Engineer: Which surface of this type II toxin-antitoxin HicA family toxin, from an unclassified Methanoculleus, does the minibinder cover?

Target: MSRRPANRKARYHQISSTRSISLPRHPVVSGFETIKALKKLGFSFLRQVGSHVQMRKVVEGRRLRVTIPLHDELSTATLNTIVTDVAEFEGMTKEQIYDLLR

Starting binder: MSKYYEEMIQIGKEYEEAQGEEFTPAEKRVYEQIARQAAKGGGPEIVRFMRKLSEEGKISELLDMIAEDMEQ

Predicted starting complex, target first:
Amino acid sequence: MSRRPANRKARYHQISSTRSISLPRHPVVSGFETIKALKKLGFSFLRQVGSHVQMRKVVEGRRLRVTIPLHDELSTATLNTIVTDVAEFEGMTKEQIYDLLR
Amino acid sequence: MSKYYEEMIQIGKEYEEAQGEEFTPAEKRVYEQIARQAAKGGGPEIVRFMRKLSEEGKISELLDMIAEDMEQ
Repeated sequence: MSRRPANRKARYHQISSTRSISLPRHPVVSGFETIKALKKLGFSFLRQVGSHVQMRKVVEGRRLRVTIPLHDELSTATLNTIVTDVAEFEGMTKEQIYDLLR
Repeated sequence: MSKYYEEMIQIGKEYEEAQGEEFTPAEKRVYEQIARQAAKGGGPEIVRFMRKLSEEGKISELLDMIAEDMEQ
């Protein structure tokens, strides 16, 4: 079986002066920043359980409880869950919620 | 006493000294609660979190946000 990789594109990019180009990266968000943003959105502290805090917001028969680790960096999975739930509850986009966390 | 509880107490004292003022009674109650929870589980994560907040001068801000809700 004969394979021929694409052969010349890679060489095109090895010239030029080297400037480090900043690539997009996932936001680094702490539990503190998350708590602070949720306070701005009107969530209130409910209780601490172990290494986590719970915050809650209640609006005319709707409520959301969010669990936030007291960690200096939240995992991507944890952060996405929080952002998704809050965005749906507030009627905002995930991007709008992420902007508050920055 | 758990080593994490003792470490949390030390962090709080260092923070108060660096800020030049003691925690308020409400802040002390919240901080003590967090310190006791560090002894029950998640101690290394909580200690690291609180040290980072201490370096940033933000421990009292965290405590005040929590204490405010507890007083309402």

Analyst: It covers a target helix carrying F32, K36 and K39, strand residues S44, F45 and Q48, and loops at G50–S51 and L70–D72. All structures and binding changes here are computed predictions, not measurements.

Engineer: Quick check on binder substitution K52R: predicted gain, loss or wash?

Analyst: A wash. In binder helix 3, lysine grazes target D72, while arginine rests against it and forms a salt bridge. That brings no clear benefit, so the starting sequence remains the working design.

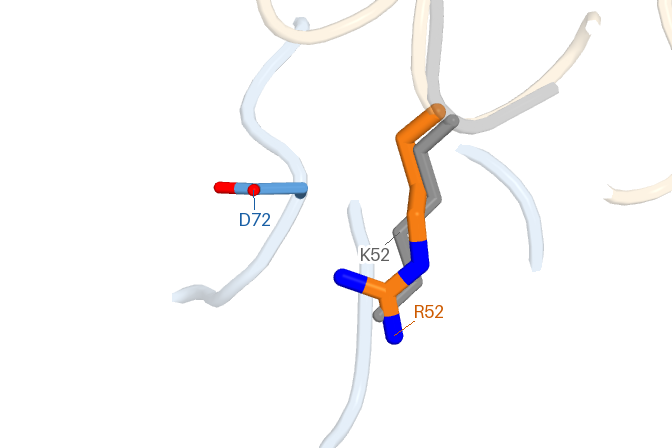
K52R beside target D72, with the old side chain gray, the new one orange and the target blue. Here and below, any dashes link polar atoms that lie close in one sampled model; the text goes by what most predictions agree on, which may be fewer bonds.

Engineer: Should K28R+K52R be considered a downgrade?

Analyst: No, a predicted lateral move, and it is not kept. Position 28 in binder helix 2 has no lasting target contact either way. R52 only brushes target D72 this time, so that salt bridge looks unreliable.

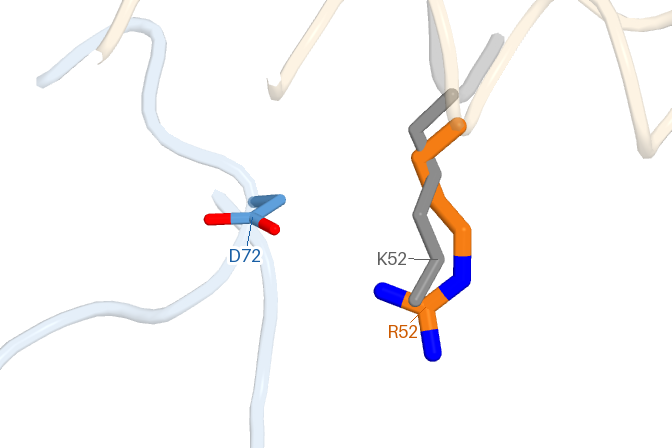
K52R with target D72.

Engineer: Is Q37I worth synthesizing for tighter binding?

Analyst: No, it is predicted to bind far worse. Q37 in binder helix 2 lies against target Q48 and G50 and hydrogen-bonds to the G50 backbone. Isoleucine's side chain cannot make that bond, which may be why the variant finds no reliable placement.

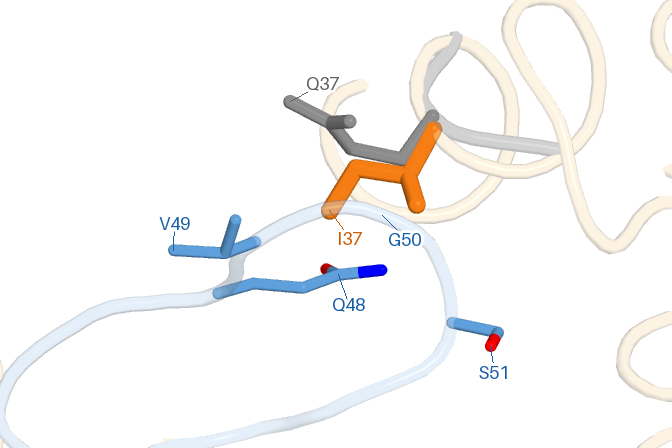
Q37I overlaid on the working design's pose, with target Q48, V49, G50 and S51.

Engineer: Q33L+D69V: gain, loss or wash?

Analyst: A large predicted loss, with the binding arrangement uncertain. Binder Q33 only skims target Q48, but D69 in helix 4 forms a salt bridge with target K39, contacts S44 and F45, and hydrogen-bonds to the F45 backbone. Valine lacks that polar chemistry, making it the likelier cause, though neither substitution is isolated.

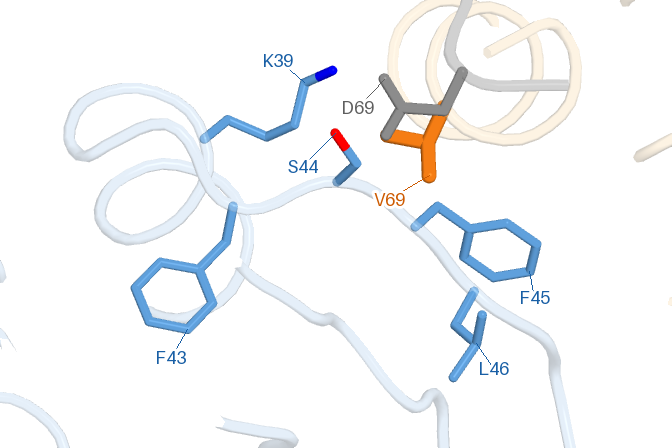
D69V overlaid on the working design's pose, with target K39, F43, S44, F45 and L46.

Engineer: Would Q33H count as a downgrade?

Analyst: No, a predicted upgrade, and it becomes the working design. Histidine in binder helix 2 settles against target Q48, perhaps because its flat ring offers a broader surface than glutamine. Binder M65 also gains a backbone hydrogen bond to target K39.

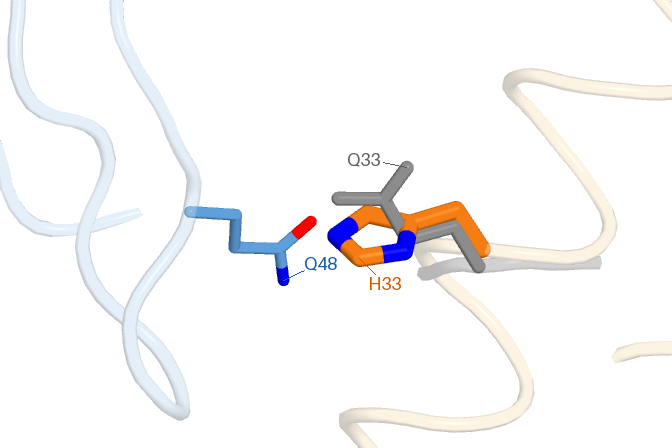
Q33H with target Q48.

Engineer: Is R48K+D69A worth making?

Analyst: No, expect much weaker binding. In the starting design, R48 of binder helix 3 forms a salt bridge with target D72. Lysine keeps that charge, whereas alanine removes binder D69's link to target K39 and F45. I suspect the alanine, but no dependable pose emerges to check.

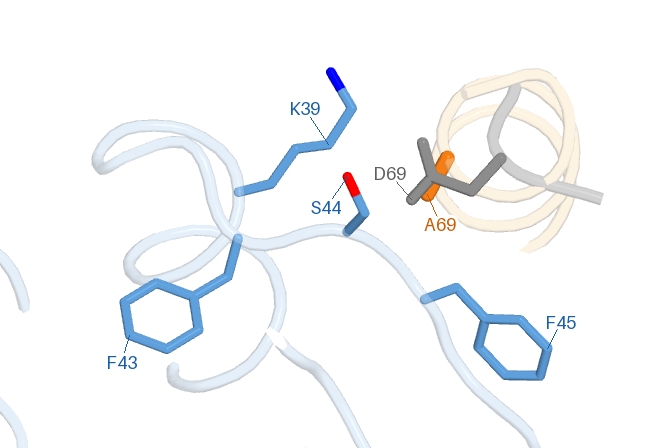
D69A with target K39, F43, S44 and F45.

Engineer: Gain, loss or wash for E61D+D69F?

Analyst: A heavy predicted loss, without a trustworthy pose. E61 in binder helix 4 touches target F32 and pairs with K36, which the shorter aspartate may struggle to reach. Phenylalanine replaces binder D69's carboxylate with an uncharged ring. Either could be responsible.

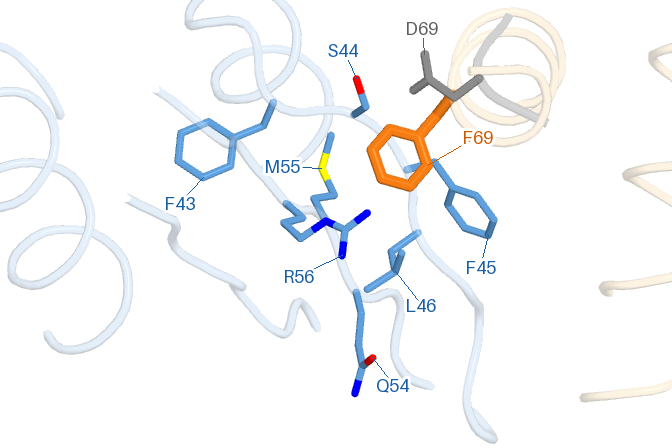
D69F overlaid on the working design's pose, with target F43–L46 and Q54–R56.

Engineer: Is G42L a downgrade from the working design?

Analyst: Yes, a large one in the prediction. This binder loop glycine hardly meets target S51. Leucine presses against it, but binder M65 loses its backbone hydrogen bond to target K39. The added bulk may shift the binder, or the loop may need glycine's flexibility.

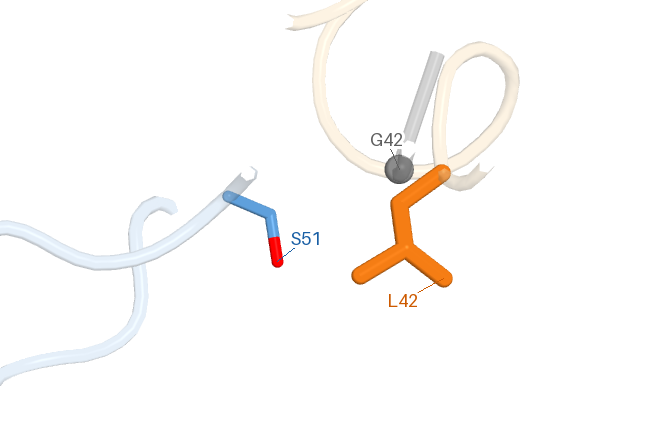
G42L with target S51.

Engineer: Would K52R+E56K be worth synthesizing?

Analyst: Yes, it is predicted to bind better, and both substitutions join Q33H in the working design. Binder K52 now lies against target D72, and arginine adds a salt bridge. Position 56, also in helix 3, makes no persistent target contact, though its charge reversal might act at a distance. K52R alone was neutral before Q33H, so neither substitution can take sole credit.

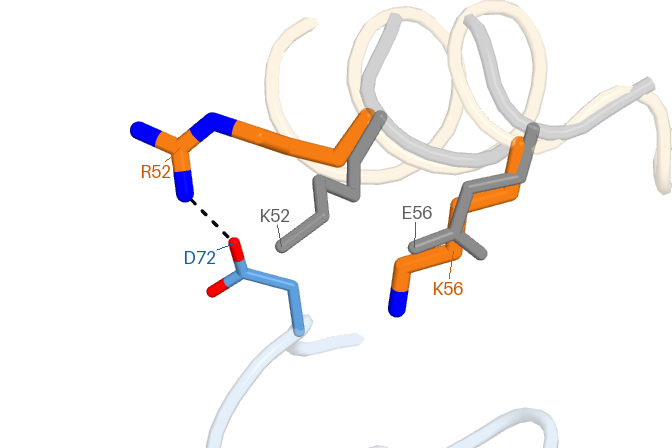
K52R+E56K with target D72.

Engineer: Quick check on F49I+L62V: gain, loss or wash?

Analyst: A large predicted loss, leaving the binder's position unresolved. F49 in binder helix 3 nestles among target G31, F32, L70 and H71, while L62 in helix 4 also meets F32. Both replacements are smaller and probably leave this patch underfilled.

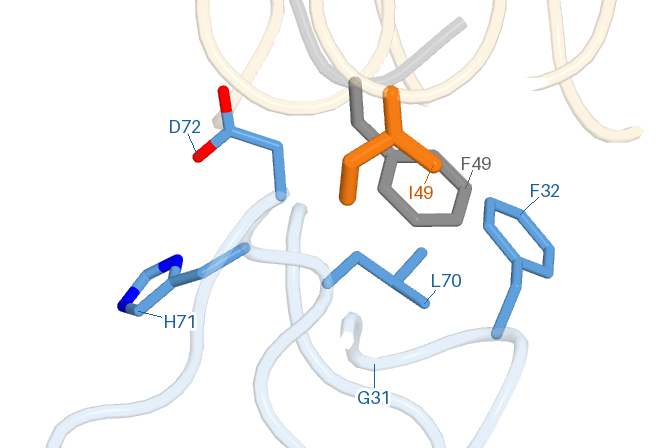
F49I with target G31, F32, L70, H71 and D72.

Engineer: Should we regard Q37E+E45P as a downgrade?

Analyst: Yes, a severe predicted one, which the contacts don't explain. Binder E37 keeps the contact with target Q48 and the hydrogen bond to G50, and P45 touches target H71 as glutamate did. The new charge at 37, or proline straining binder helix 3, could be costly.

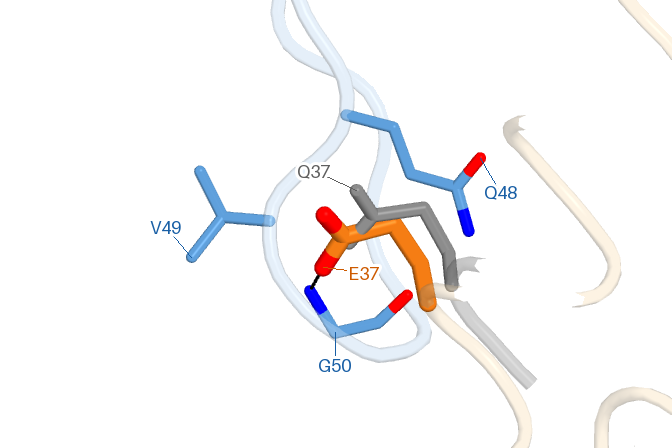
Q37E with target Q48, V49 and G50.

Engineer: Is E45Y+F49R a candidate for tighter binding?

Analyst: No, it is modelled as far worse, with no convincing placement. Tyrosine enlarges the binder residue that meets target H71. Arginine brings a charge where binder F49 covered target F32 and L70, a plausible mismatch, though the two effects cannot be separated.

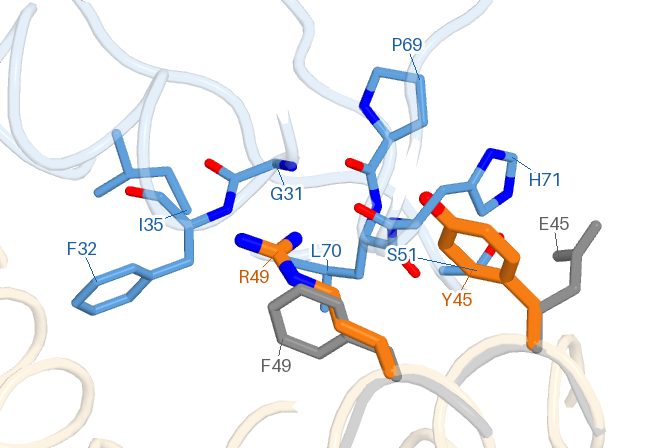
E45Y+F49R overlaid on the working design's pose, with target G31, F32, I35, S51, P69, L70 and H71.

Engineer: H33N+I34F: gain, loss or wash?

Analyst: A predicted wash, so neither is kept. In binder helix 2, H33 by now only grazes target Q48, as does asparagine. Phenylalanine at 34 turns a glancing touch on Q48 into fuller contact with target Q48 and L70, without a net benefit for the pair.

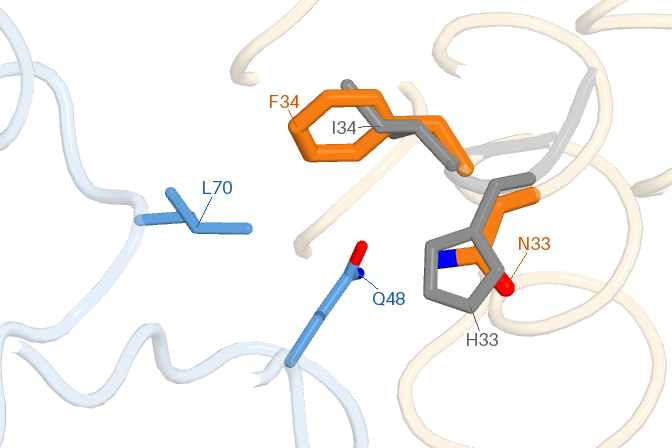
H33N+I34F with target Q48 and L70.

Engineer: Does I46T+M65Y amount to a downgrade?

Analyst: Yes, the predicted drop is large. I46 in binder helix 3 rests on target S51, while the smaller threonine just brushes S51 and L70. In helix 4, tyrosine keeps methionine's contacts with target F32, K36 and K39 but loses the backbone hydrogen bond to K39. Binder Q37 gains contact with target G50, apparently too little to compensate.

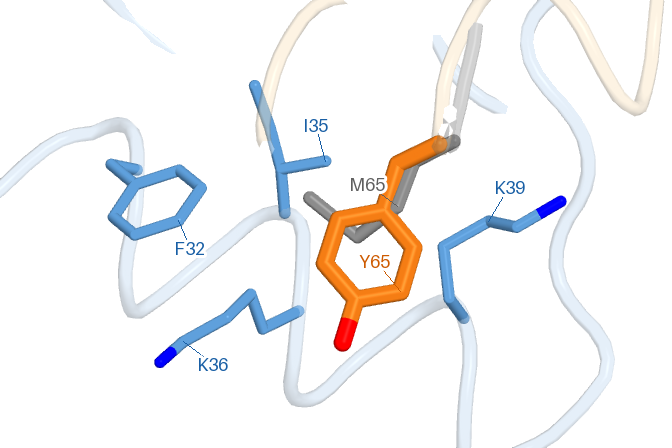
M65Y with target F32, I35, K36 and K39.

Engineer: Is F49L+K58W worth synthesizing?

Analyst: No, predicted binding falls sharply. Leucine at binder 49 keeps target L70 and H71 and reaches D72, but loses G31 and F32. Tryptophan in helix 4 lies on target F32, as lysine did. Binder Q37 and R48 pick up target G50 and D72 respectively, yet losing the ring at 49 may matter more.

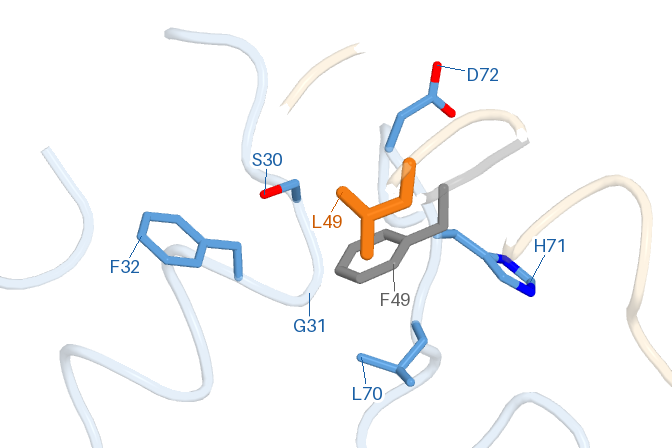
F49L with target S30, G31, F32, L70, H71 and D72.

Engineer: Gain, loss or wash with G42A+M65A?

Analyst: A predicted loss. Alanine in the binder loop adds contact with target G50 and S51. Binder A65 keeps the backbone hydrogen bond to target K39 but gives up methionine's packing against F32, K36 and K39, and binder E45 leaves target H71. Lost packing and a crowded loop could both contribute.

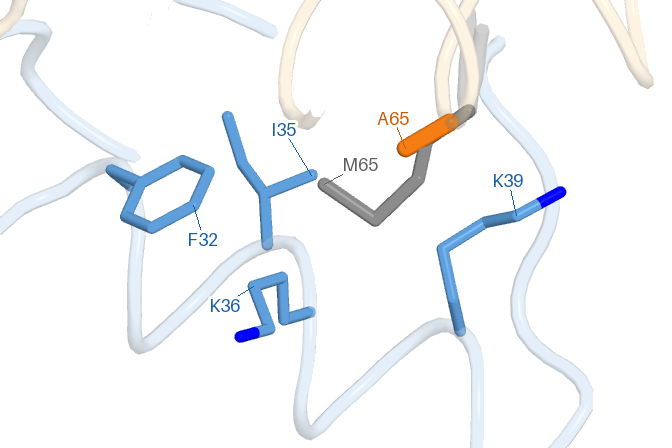
M65A with target F32, I35, K36 and K39.

Engineer: Should P44E+E71N be considered a downgrade?

Analyst: No, essentially a lateral move in the prediction, and it is not adopted. Binder positions 44, in helix 3, and 71, in the tail, have no stable target contact before or after, which probably explains the tolerance.

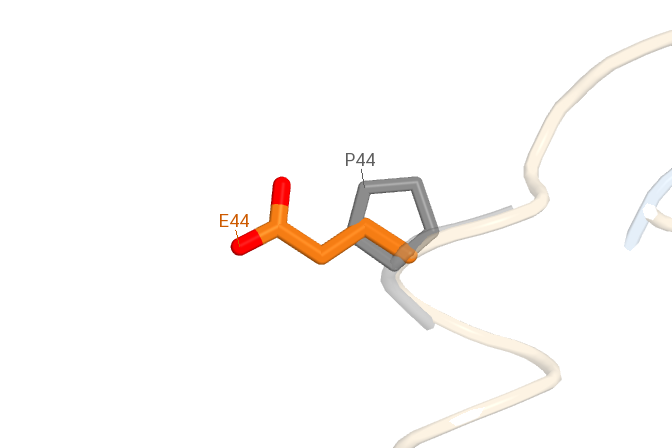
P44E, with no target residue close enough to be drawn.

Engineer: Which design comes out best overall?

Analyst: The one carrying Q33H+K52R+E56K, with a confidently modelled interface and far better predicted binding than the start.

Final binder: MSKYYEEMIQIGKEYEEAQGEEFTPAEKRVYEHIARQAAKGGGPEIVRFMRRLSEKGKISELLDMIAEDMEQ

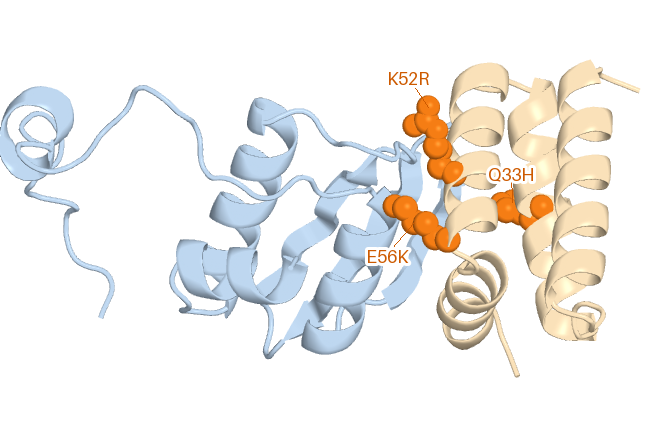
The final complex, with the target pale blue, the binder pale orange and the substituted side chains as orange spheres.

Engineer: What does this target want from a binder?

Analyst: The predictions favor a snug, largely nonpolar cover for target F32, built from binder F49, L53, L62 and M65 and flanked by K58. Binder I66 and M70 cover target F45, while I46 and E45 meet target S51 and H71.

Around that, they favor acidic binder residues facing the target's lysines: E61 for K36, and E68 and D69 for K39, with D69 also bonding to the target's F45 backbone. Glutamine suits binder 37, where it reaches the backbone of target G50, and glycine suits 42. Histidine at binder 33 helps, and so does arginine at 52, facing target D72, when accompanied by K56.

They argue against isoleucine at binder 37 and bulk at 42. Replacing binder F49, M65 or D69 also looks risky, although that evidence comes entirely from paired substitutions. Extra contact alone does not guarantee better predicted binding.